# Designing a nanobody against a DNA repair methyltransferase

The target is methylated-DNA--[protein]-cysteine S-methyltransferase from Alcaligenaceae.

Target sequence: MAIFLRTRDELAEYFDGTRQMFSVPLLLEGSAFQKKVWRALLDIPYGEYVSYGDIAVAVGMQRKHARPVGTAVGQNPITIIVPCHRVLAGSGRLNGYTGGLDRKLALLQREGFDLH

Starting nanobody, numbered sequentially along the chain: QVQLVESGGGSVQAGGSLRLSCAASGRTISTHNMAWFRQAPGKERENVAVIRFIADRTYYAESVKGRFTISRDNAKNTVYLQMNSLKPEDTAVYYCAAEETPTGGEPTPETMAYWGQGTQVTVSS

Backbone model:
Amino acid sequence: MAIFLRTRDELAEYFDGTRQMFSVPLLLEGSAFQKKVWRALLDIPYGEYVSYGDIAVAVGMQRKHARPVGTAVGQNPITIIVPCHRVLAGSGRLNGYTGGLDRKLALLQREGFDLH
Amino acid sequence: QVQLVESGGGSVQAGGSLRLSCAASGRTISTHNMAWFRQAPGKERENVAVIRFIADRTYYAESVKGRFTISRDNAKNTVYLQMNSLKPEDTAVYYCAAEETPTGGEPTPETMAYWGQGTQVTVSS
Repeated sequence: MAIFLRTRDELAEYFDGTRQMFSVPLLLEGSAFQKKVWRALLDIPYGEYVSYGDIAVAVGMQRKHARPVGTAVGQNPITIIVPCHRVLAGSGRLNGYTGGLDRKLALLQREGFDLH
Repeated sequence: QVQLVESGGGSVQAGGSLRLSCAASGRTISTHNMAWFRQAPGKERENVAVIRFIADRTYYAESVKGRFTISRDNAKNTVYLQMNSLKPEDTAVYYCAAEETPTGGEPTPETMAYWGQGTQVTVSS
């Protein structure tokens, strides 16, 4: 009962601008590699971003091995709460987002970024 | 699962420098946020510096910003705190700590899963 109501309420607060961090418990199912990537995403603070190479290093890979990281980032099952929108290319390009780049840019702008 | 051992503490005159080390064992620290806390007698334990495992981003308490530097060496499984321009108010027991689950928020004593035993730093005027 409580988990759906709590999730709805926390998302409403995020979009209202009154919540920056989610407290709902998460069950993320996937490969061991996917879970490592998604765990690393959860550490990216509100209002910040990292590169795909940064995530690669964080999960024990070389920076140059960012392609499998990008795939796992795109397979994130719970967007917004697991903040895959906070991952950019090393160049600063958005690259991709489930649901489209317009949504990724909107989420980043909500968090205080001025991206193009 | 993670054991942390601090070293490098001691007594120093105001204006001096010390380098603290935190050797970790049991598991690699490369996937953990690491922090230094300190506690002066009769005071609450306070966050001094943080190094995140994502992009090695660092945070410092305002009272030490510009004077202290946190770093890590993942090959040696060790975190360091370089303390320069020390003041008597820096006198405290310094603790190394590790966060088990990333939160994206500021580390607090309540979010740390592993703690070292502490090393004393004494700065005399």

All structures and binding effects described here are predicted by computation, and none has been measured.

## Trial 1: Position 52

Changing arginine 52 to tyrosine in the binder's CDR2 is predicted to destabilize the complex severely. In the parent, the best design so far, Arg52 forms a salt bridge with target Asp43 and rests against Pro45. With tyrosine, the nanobody cannot be placed reliably on the target, probably because a rigid, neutral ring cannot reproduce the charge pairing. Arg52 stays.

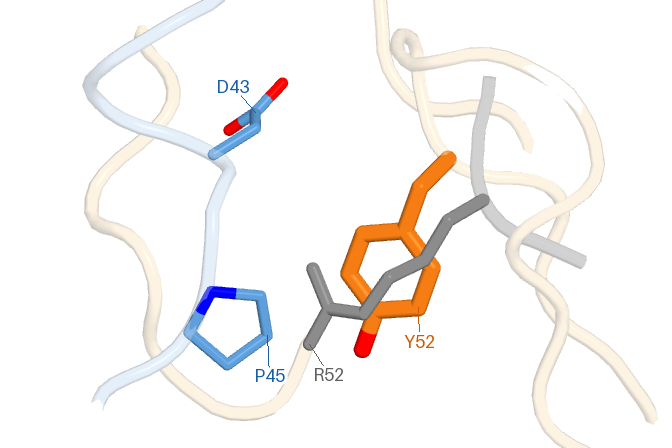
Arginine 52 (gray) to tyrosine (orange), with target Asp43 and Pro45 (blue). Each close-up shows one of several predicted models, with close polar atoms joined by dashes; the text follows the consensus of the predictions, so the two can differ.

## Trial 2: Positions 54 and 100

With isoleucine 54 to methionine in CDR2 and glutamate 100 to isoleucine in CDR3, the nanobody is expected to be a much weaker binder. Ile54 lies against target Asp43, Val50 and Ile55, while the backbone of binder Glu100 hydrogen-bonds to target Arg39. The variant has no dependable binding geometry. Methionine may be too long for its site, or losing a negative charge near Arg39 may be costly, but the trial cannot separate these effects. Neither replacement is kept.

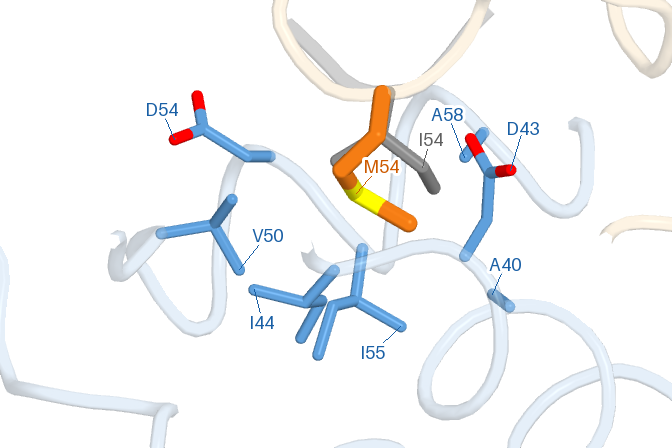
Isoleucine 54 to methionine, among target residues including Asp43, Val50 and Ile55.

## Trial 3: Position 31

Threonine 31 to alanine, in CDR1, leaves predicted binding about the same. Thr31 makes a backbone hydrogen bond to target Arg39, whereas Ala31 has no persistent contact. The bond therefore seems to contribute little. With no gain, the parent is retained.

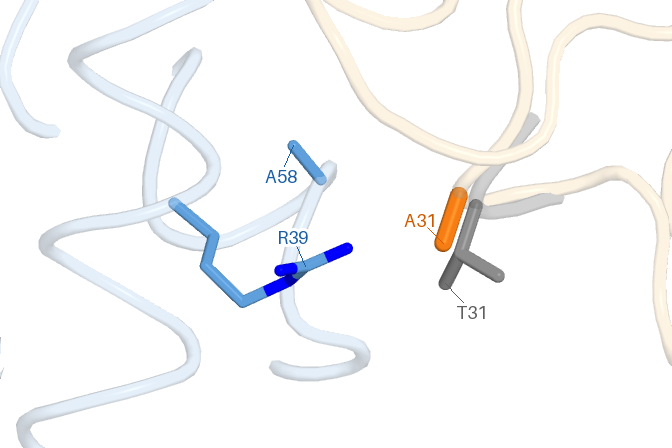
Threonine 31 to alanine, with target Arg39 and Ala58.

## Trial 4: Position 53

The replacement of phenylalanine 53 to leucine in CDR2 is expected to give a weaker binder. The aromatic ring spans target Ala40, Asp43 and Ala58, all in helices. Leucine still meets Ala40 and Asp43 but falls short of Ala58, and a new backbone hydrogen bond from binder Ile54 to target Asp43 does not compensate. A broad ring probably covers these small alanines better. Phe53 remains.

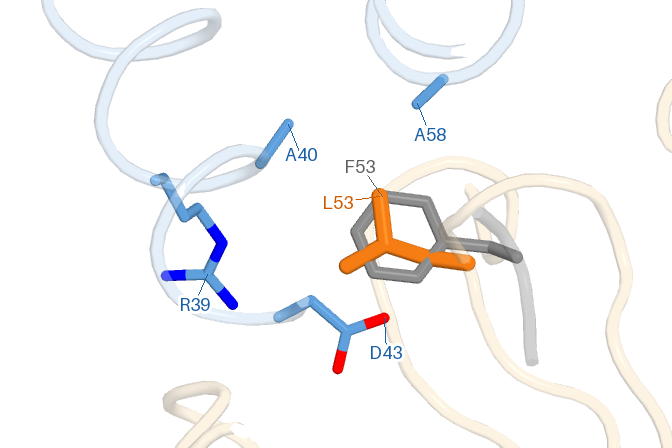
Phenylalanine 53 to leucine, with target Arg39, Ala40, Asp43 and Ala58.

## Trial 5: Positions 33 and 104

Together, asparagine 33 to serine in CDR1 and glycine 104 to aspartate in CDR3 are predicted to destabilize the complex greatly. In the parent, Asn33 hydrogen-bonds to target Asp43, and Gly104 bonds backbone to backbone with target Leu42. No credible arrangement emerges for the variant. Aspartate could crowd this close approach and repel Asp43, although this trial alone cannot assign the loss to either replacement. The pair is discarded.

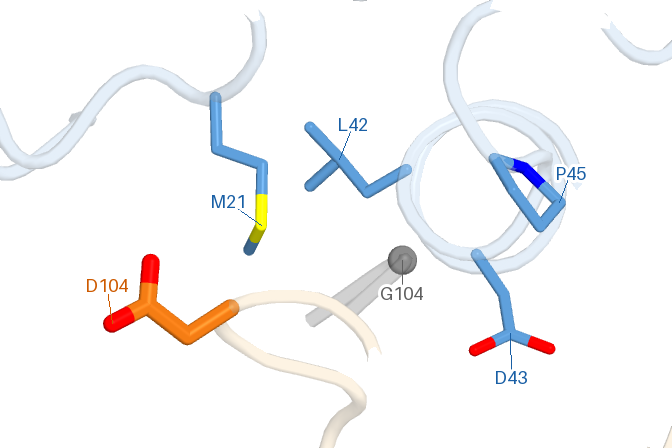
Glycine 104 to aspartate, with the variant superimposed on the parent's pose beside target Met21, Leu42, Asp43 and Pro45.

## Trial 6: Position 102

A variant carrying proline 102 to aspartate in CDR3 is expected to be a far weaker binder. The proline ring sits against target Arg39 and Asp43, and without it the nanobody's placement becomes uncertain. Aspartate likely sacrifices both packing and loop rigidity while bringing a negative charge close to Asp43. The parent keeps Pro102.

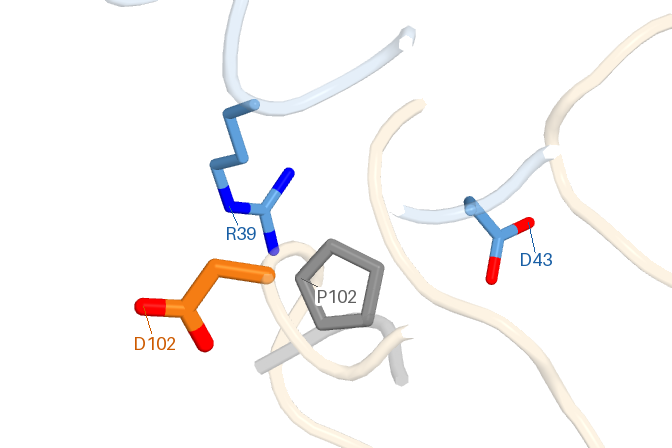
Proline 102 to aspartate, with the variant overlaid on the parent's pose near target Arg39 and Asp43.

## Trial 7: Positions 103 and 106

Together, threonine 103 to arginine and glutamate 106 to proline, both in CDR3, are predicted to stabilize the complex. Thr103 only grazes target Met21 and Leu42. The longer arginine hydrogen-bonds to the backbone of target loop residues Phe22 and Val24 and touches Leu26. Binder Glu106 has no lasting contact, whereas Pro106 rests on target Met21 and may also stiffen CDR3.

Elsewhere, the backbone bond of binder Gly104 moves from target Leu42 to Asp43, and binder Ile54 and Pro102 lose their packing against target Asp43 and Arg39, respectively. Either replacement could supply the net gain, and both pass into the new parent.

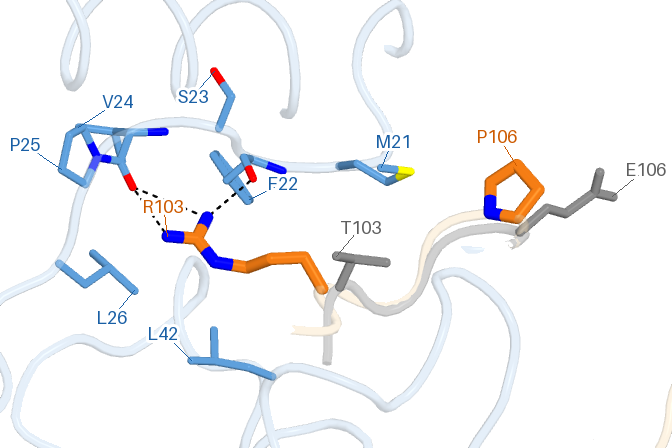
Threonine 103 to arginine and glutamate 106 to proline, with target Met21 through Leu26 and Leu42.

## Trial 8: Position 105

Changing glycine 105 to tyrosine in CDR3 is expected to produce a weaker binder. Glycine hardly reaches target Met21, while tyrosine packs against it. Binder Ile54 also regains contact with target Asp43, but binder Arg52 loses target Pro45. The added bulk may shift the nanobody or strain its loop by more than the new packing repays. Gly105 is retained.

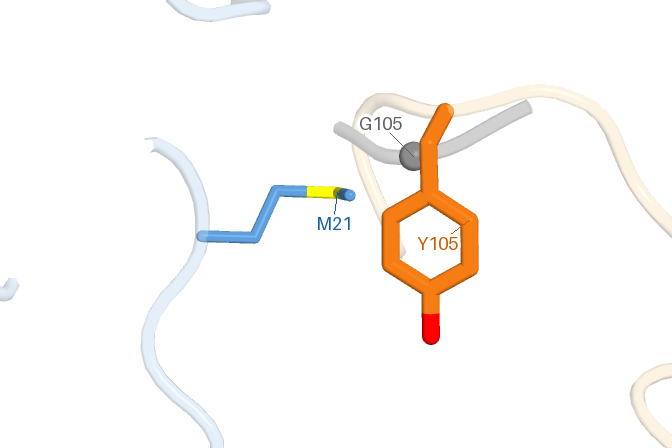
Glycine 105 to tyrosine, beside target Met21.

## Trial 9: Positions 59 and 104

Combining tyrosine 59 to phenylalanine in CDR2 with glycine 104 to aspartate in CDR3 is predicted to destabilize the complex sharply. Tyr59 hydrogen-bonds to target Glu48, and the Gly104 backbone to target Asp43. The variant finds no well-defined position. Phenylalanine lacks the hydrogen-bonding hydroxyl, which may matter, but suspicion falls on Asp104 because trial 5 shares it and fares similarly. The parent stands.

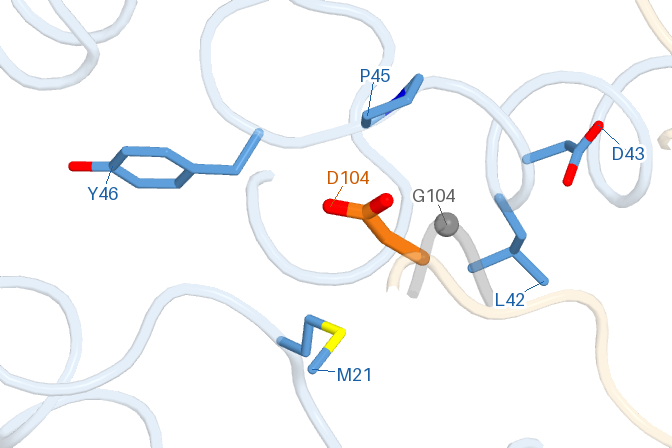
Glycine 104 to aspartate, with target Met21, Leu42, Asp43, Pro45 and Tyr46.

## Trial 10: Position 54

With isoleucine 54 to valine in CDR2, the nanobody is expected to be a stronger binder. In this parent, Ile54 touches target Ala40 and Val50. Valine, although a carbon smaller, keeps these and adds target Asp43 and Ala58. Binder Arg52 gains packing against target Asp43, binder Pro102 recovers target Arg39, and the backbone bond of binder Gly104 returns from Asp43 to Leu42. The smaller branched side chain apparently lets the surfaces settle closer together. This variant becomes the parent.

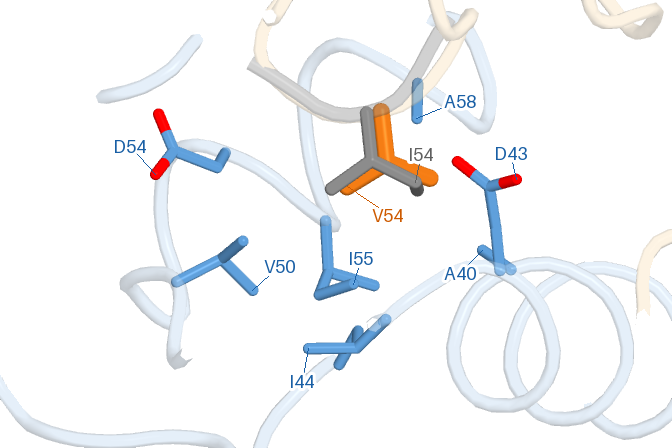
Isoleucine 54 to valine, among target residues including Ala40, Asp43, Val50 and Ala58.

## Trial 11: Positions 54 and 57

Valine 54 to isoleucine and arginine 57 to leucine, made together in CDR2, are predicted to destabilize the complex. Isoleucine trades target Ala40 and Ala58 for Ile44 and Ile55. Binder Arg57 forms a salt bridge with target Glu48 and a hydrogen bond to the Tyr49 backbone, whereas leucine offers only nonpolar contact with target Pro45. The packing just gained by binder Arg52 and Pro102 disappears, although binder Ala55 now meets target Val50 and binder Arg103 meets target Leu42.

Undoing trial 10 could itself explain the loss, so the value of Arg57 remains unresolved. Val54 and Arg57 stay.

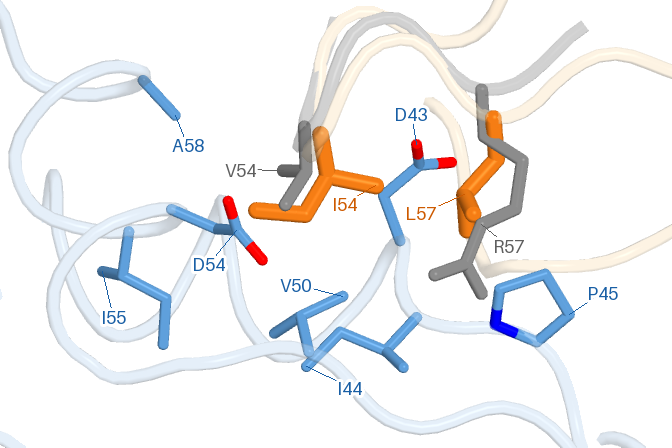
Valine 54 to isoleucine and arginine 57 to leucine, with target residues including Ile44, Pro45, Val50 and Ile55.

## Trial 12: Position 104

Changing glycine 104 to valine in CDR3 is expected to give a much weaker binder. Gly104 approaches closely enough to hydrogen-bond with the backbone of target Leu42, and the valine variant cannot be positioned with any certainty. Because valine is uncharged, repulsion cannot explain every loss involving this position. More likely, the site has little room for a side chain or needs a backbone conformation that favors glycine. The replacement is dropped.

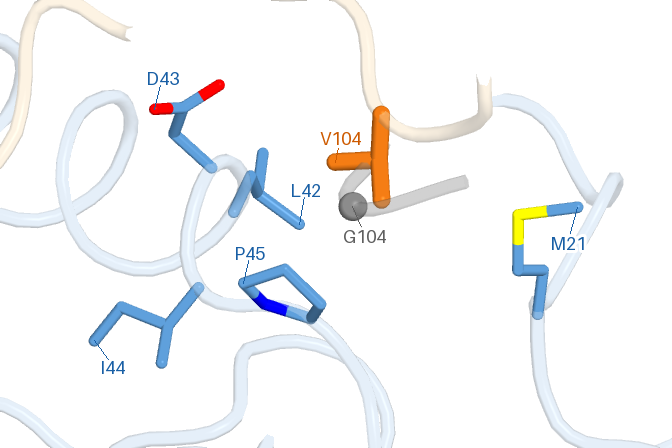
Glycine 104 to valine, with target Met21 and Leu42 through Pro45.

## Trial 13: Position 33

Asparagine 33 to tyrosine, in CDR1, is predicted to destabilize the complex. The hydrogen bond to target Asp43 gives way to a glancing contact, suggesting that tyrosine is too large to aim its hydroxyl at the carboxylate. Binder Pro102 also loses target Arg39. Other changes look favorable but do not offset this: binder Arg52 and Phe53 gain hydrogen bonds to Asp43, binder Glu99 no longer sits near that like charge, and binder Val54 reaches target Asp54. The parent is unchanged.

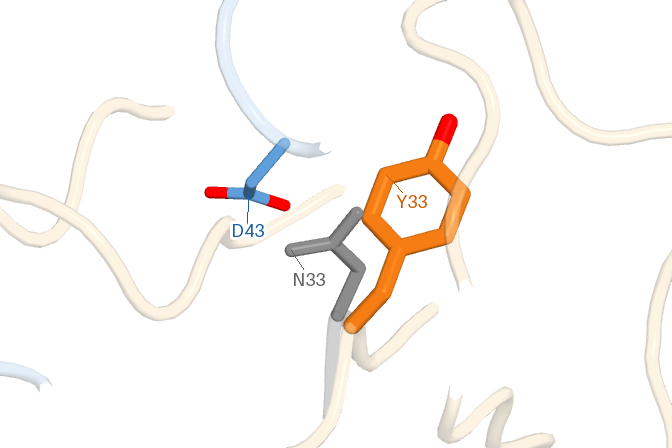
Asparagine 33 to tyrosine, beside target Asp43.

## Trial 14: Position 55

A nanobody with alanine 55 to leucine in CDR2 is expected to be a weaker binder. Both side chains lie against target Asp54, but their neighbors change. Binder Arg52 loses target Pro45, binder Val54 loses target Val50, and binder Arg57 loses its bond to the target's Tyr49 backbone, while binder Phe53 gains target Arg39. Leucine seems to lever CDR2 away from the target loop. Ala55 is kept.

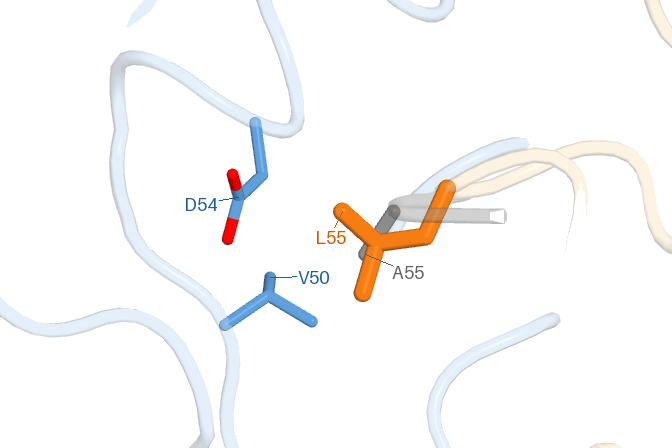
Alanine 55 to leucine, with target Val50 and Asp54.

## Trial 15: Positions 32 and 103

Pairing histidine 32 to tyrosine in CDR1 with arginine 103 to serine in CDR3 has essentially no effect on predicted stability. His32 only brushes target Arg39, and Tyr32 makes no consistent contact. Ser103 gives up the bonds to the backbone of target Phe22 and Val24 and scarcely reaches Met21 and Leu42. Unless Tyr32 compensates indirectly, those bonds are dispensable, which hints that Pro106 matters more in trial 7. The parent continues with His32 and Arg103.

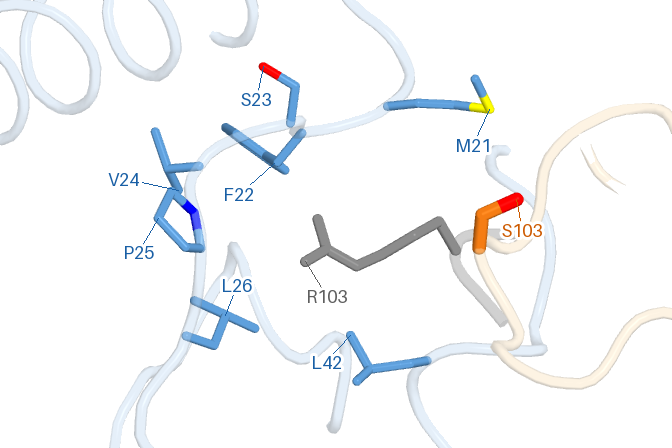
Arginine 103 to serine, with target Met21 through Leu26 and Leu42.

## Trial 16: Position 31

With threonine 31 to glutamate in CDR1, the nanobody is expected to bind about as well as the parent. Glutamate preserves the backbone hydrogen bond to target Arg39 and adds a salt bridge to target Lys36. Such a pair may only just repay the cost of displacing water and ordering flexible side chains. As in trial 3, the position appears tolerant, and Thr31 remains.

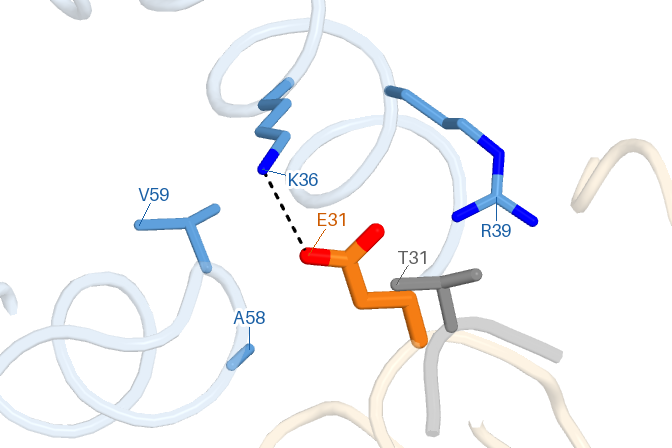
Threonine 31 to glutamate, with target Lys36, Arg39, Ala58 and Val59.

## Trial 17: Position 33

Asparagine 33 to serine, in CDR1, is predicted to stabilize the complex. Both residues hydrogen-bond to target Asp43, so the contacts do not explain the gain. Serine may make the bond with less crowding, consistent with the loss seen for tyrosine. The result also points to Asp104 as the liability in trial 5, although the parent there differs. Ser33 is carried forward.

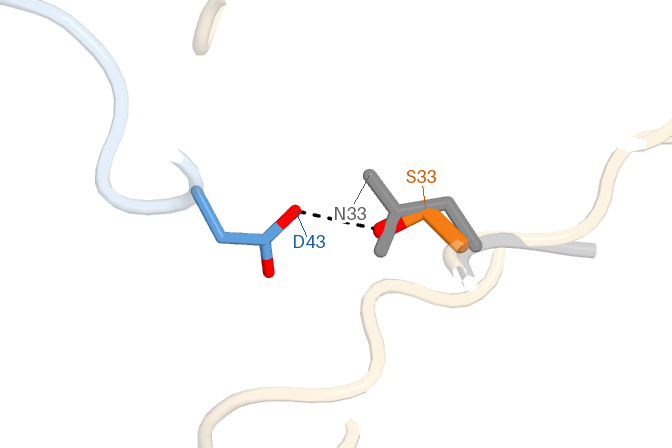
Asparagine 33 to serine, beside target Asp43.

## The resulting design

The best design is that of trial 17, which combines Ser33, Val54, Arg103 and Pro106. It is expected to be a much stronger binder than the starting nanobody, although its interface is predicted with only moderate confidence.

Final sequence: QVQLVESGGGSVQAGGSLRLSCAASGRTISTHSMAWFRQAPGKERENVAVIRFVADRTYYAESVKGRFTISRDNAKNTVYLQMNSLKPEDTAVYYCAAEETPRGGPPTPETMAYWGQGTQVTVSS

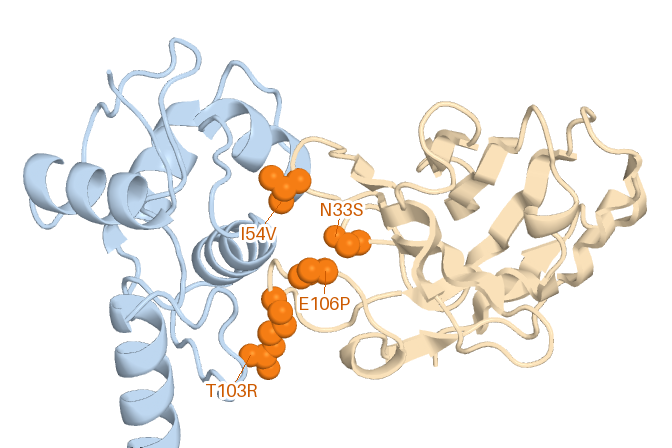
The final complex, with the target pale blue, the binder pale orange and the side chains that differ from the start as orange spheres.

## What this target wants from a binder

The predictions favor an interface built around target Asp43. The binder meets it with a positive charge at Arg52, a small hydrogen-bond donor at Ser33 and a compact ring at Pro102. On the adjoining surface of target Ala40, Val50 and Ala58, they favor an aromatic ring at binder position 53 and a small branched side chain at 54, followed by alanine at 55. Binder Arg57 and Tyr59 supply polar partners for target Glu48, though neither is tested alone.

In CDR3, the predictions favor glycine at 104, against the backbone of target Leu42, and at 105. Arg103 and Pro106 help as a pair near target Met21, but the arginine may be replaceable. Binder position 31 accepts alanine or glutamate with little predicted effect.

The replacements to avoid, on these predictions, are those that add bulk at binder positions 33, 55, 104 or 105, remove the charge at 52 or the ring at 53, or put aspartate at 102 or 104, close to target Asp43.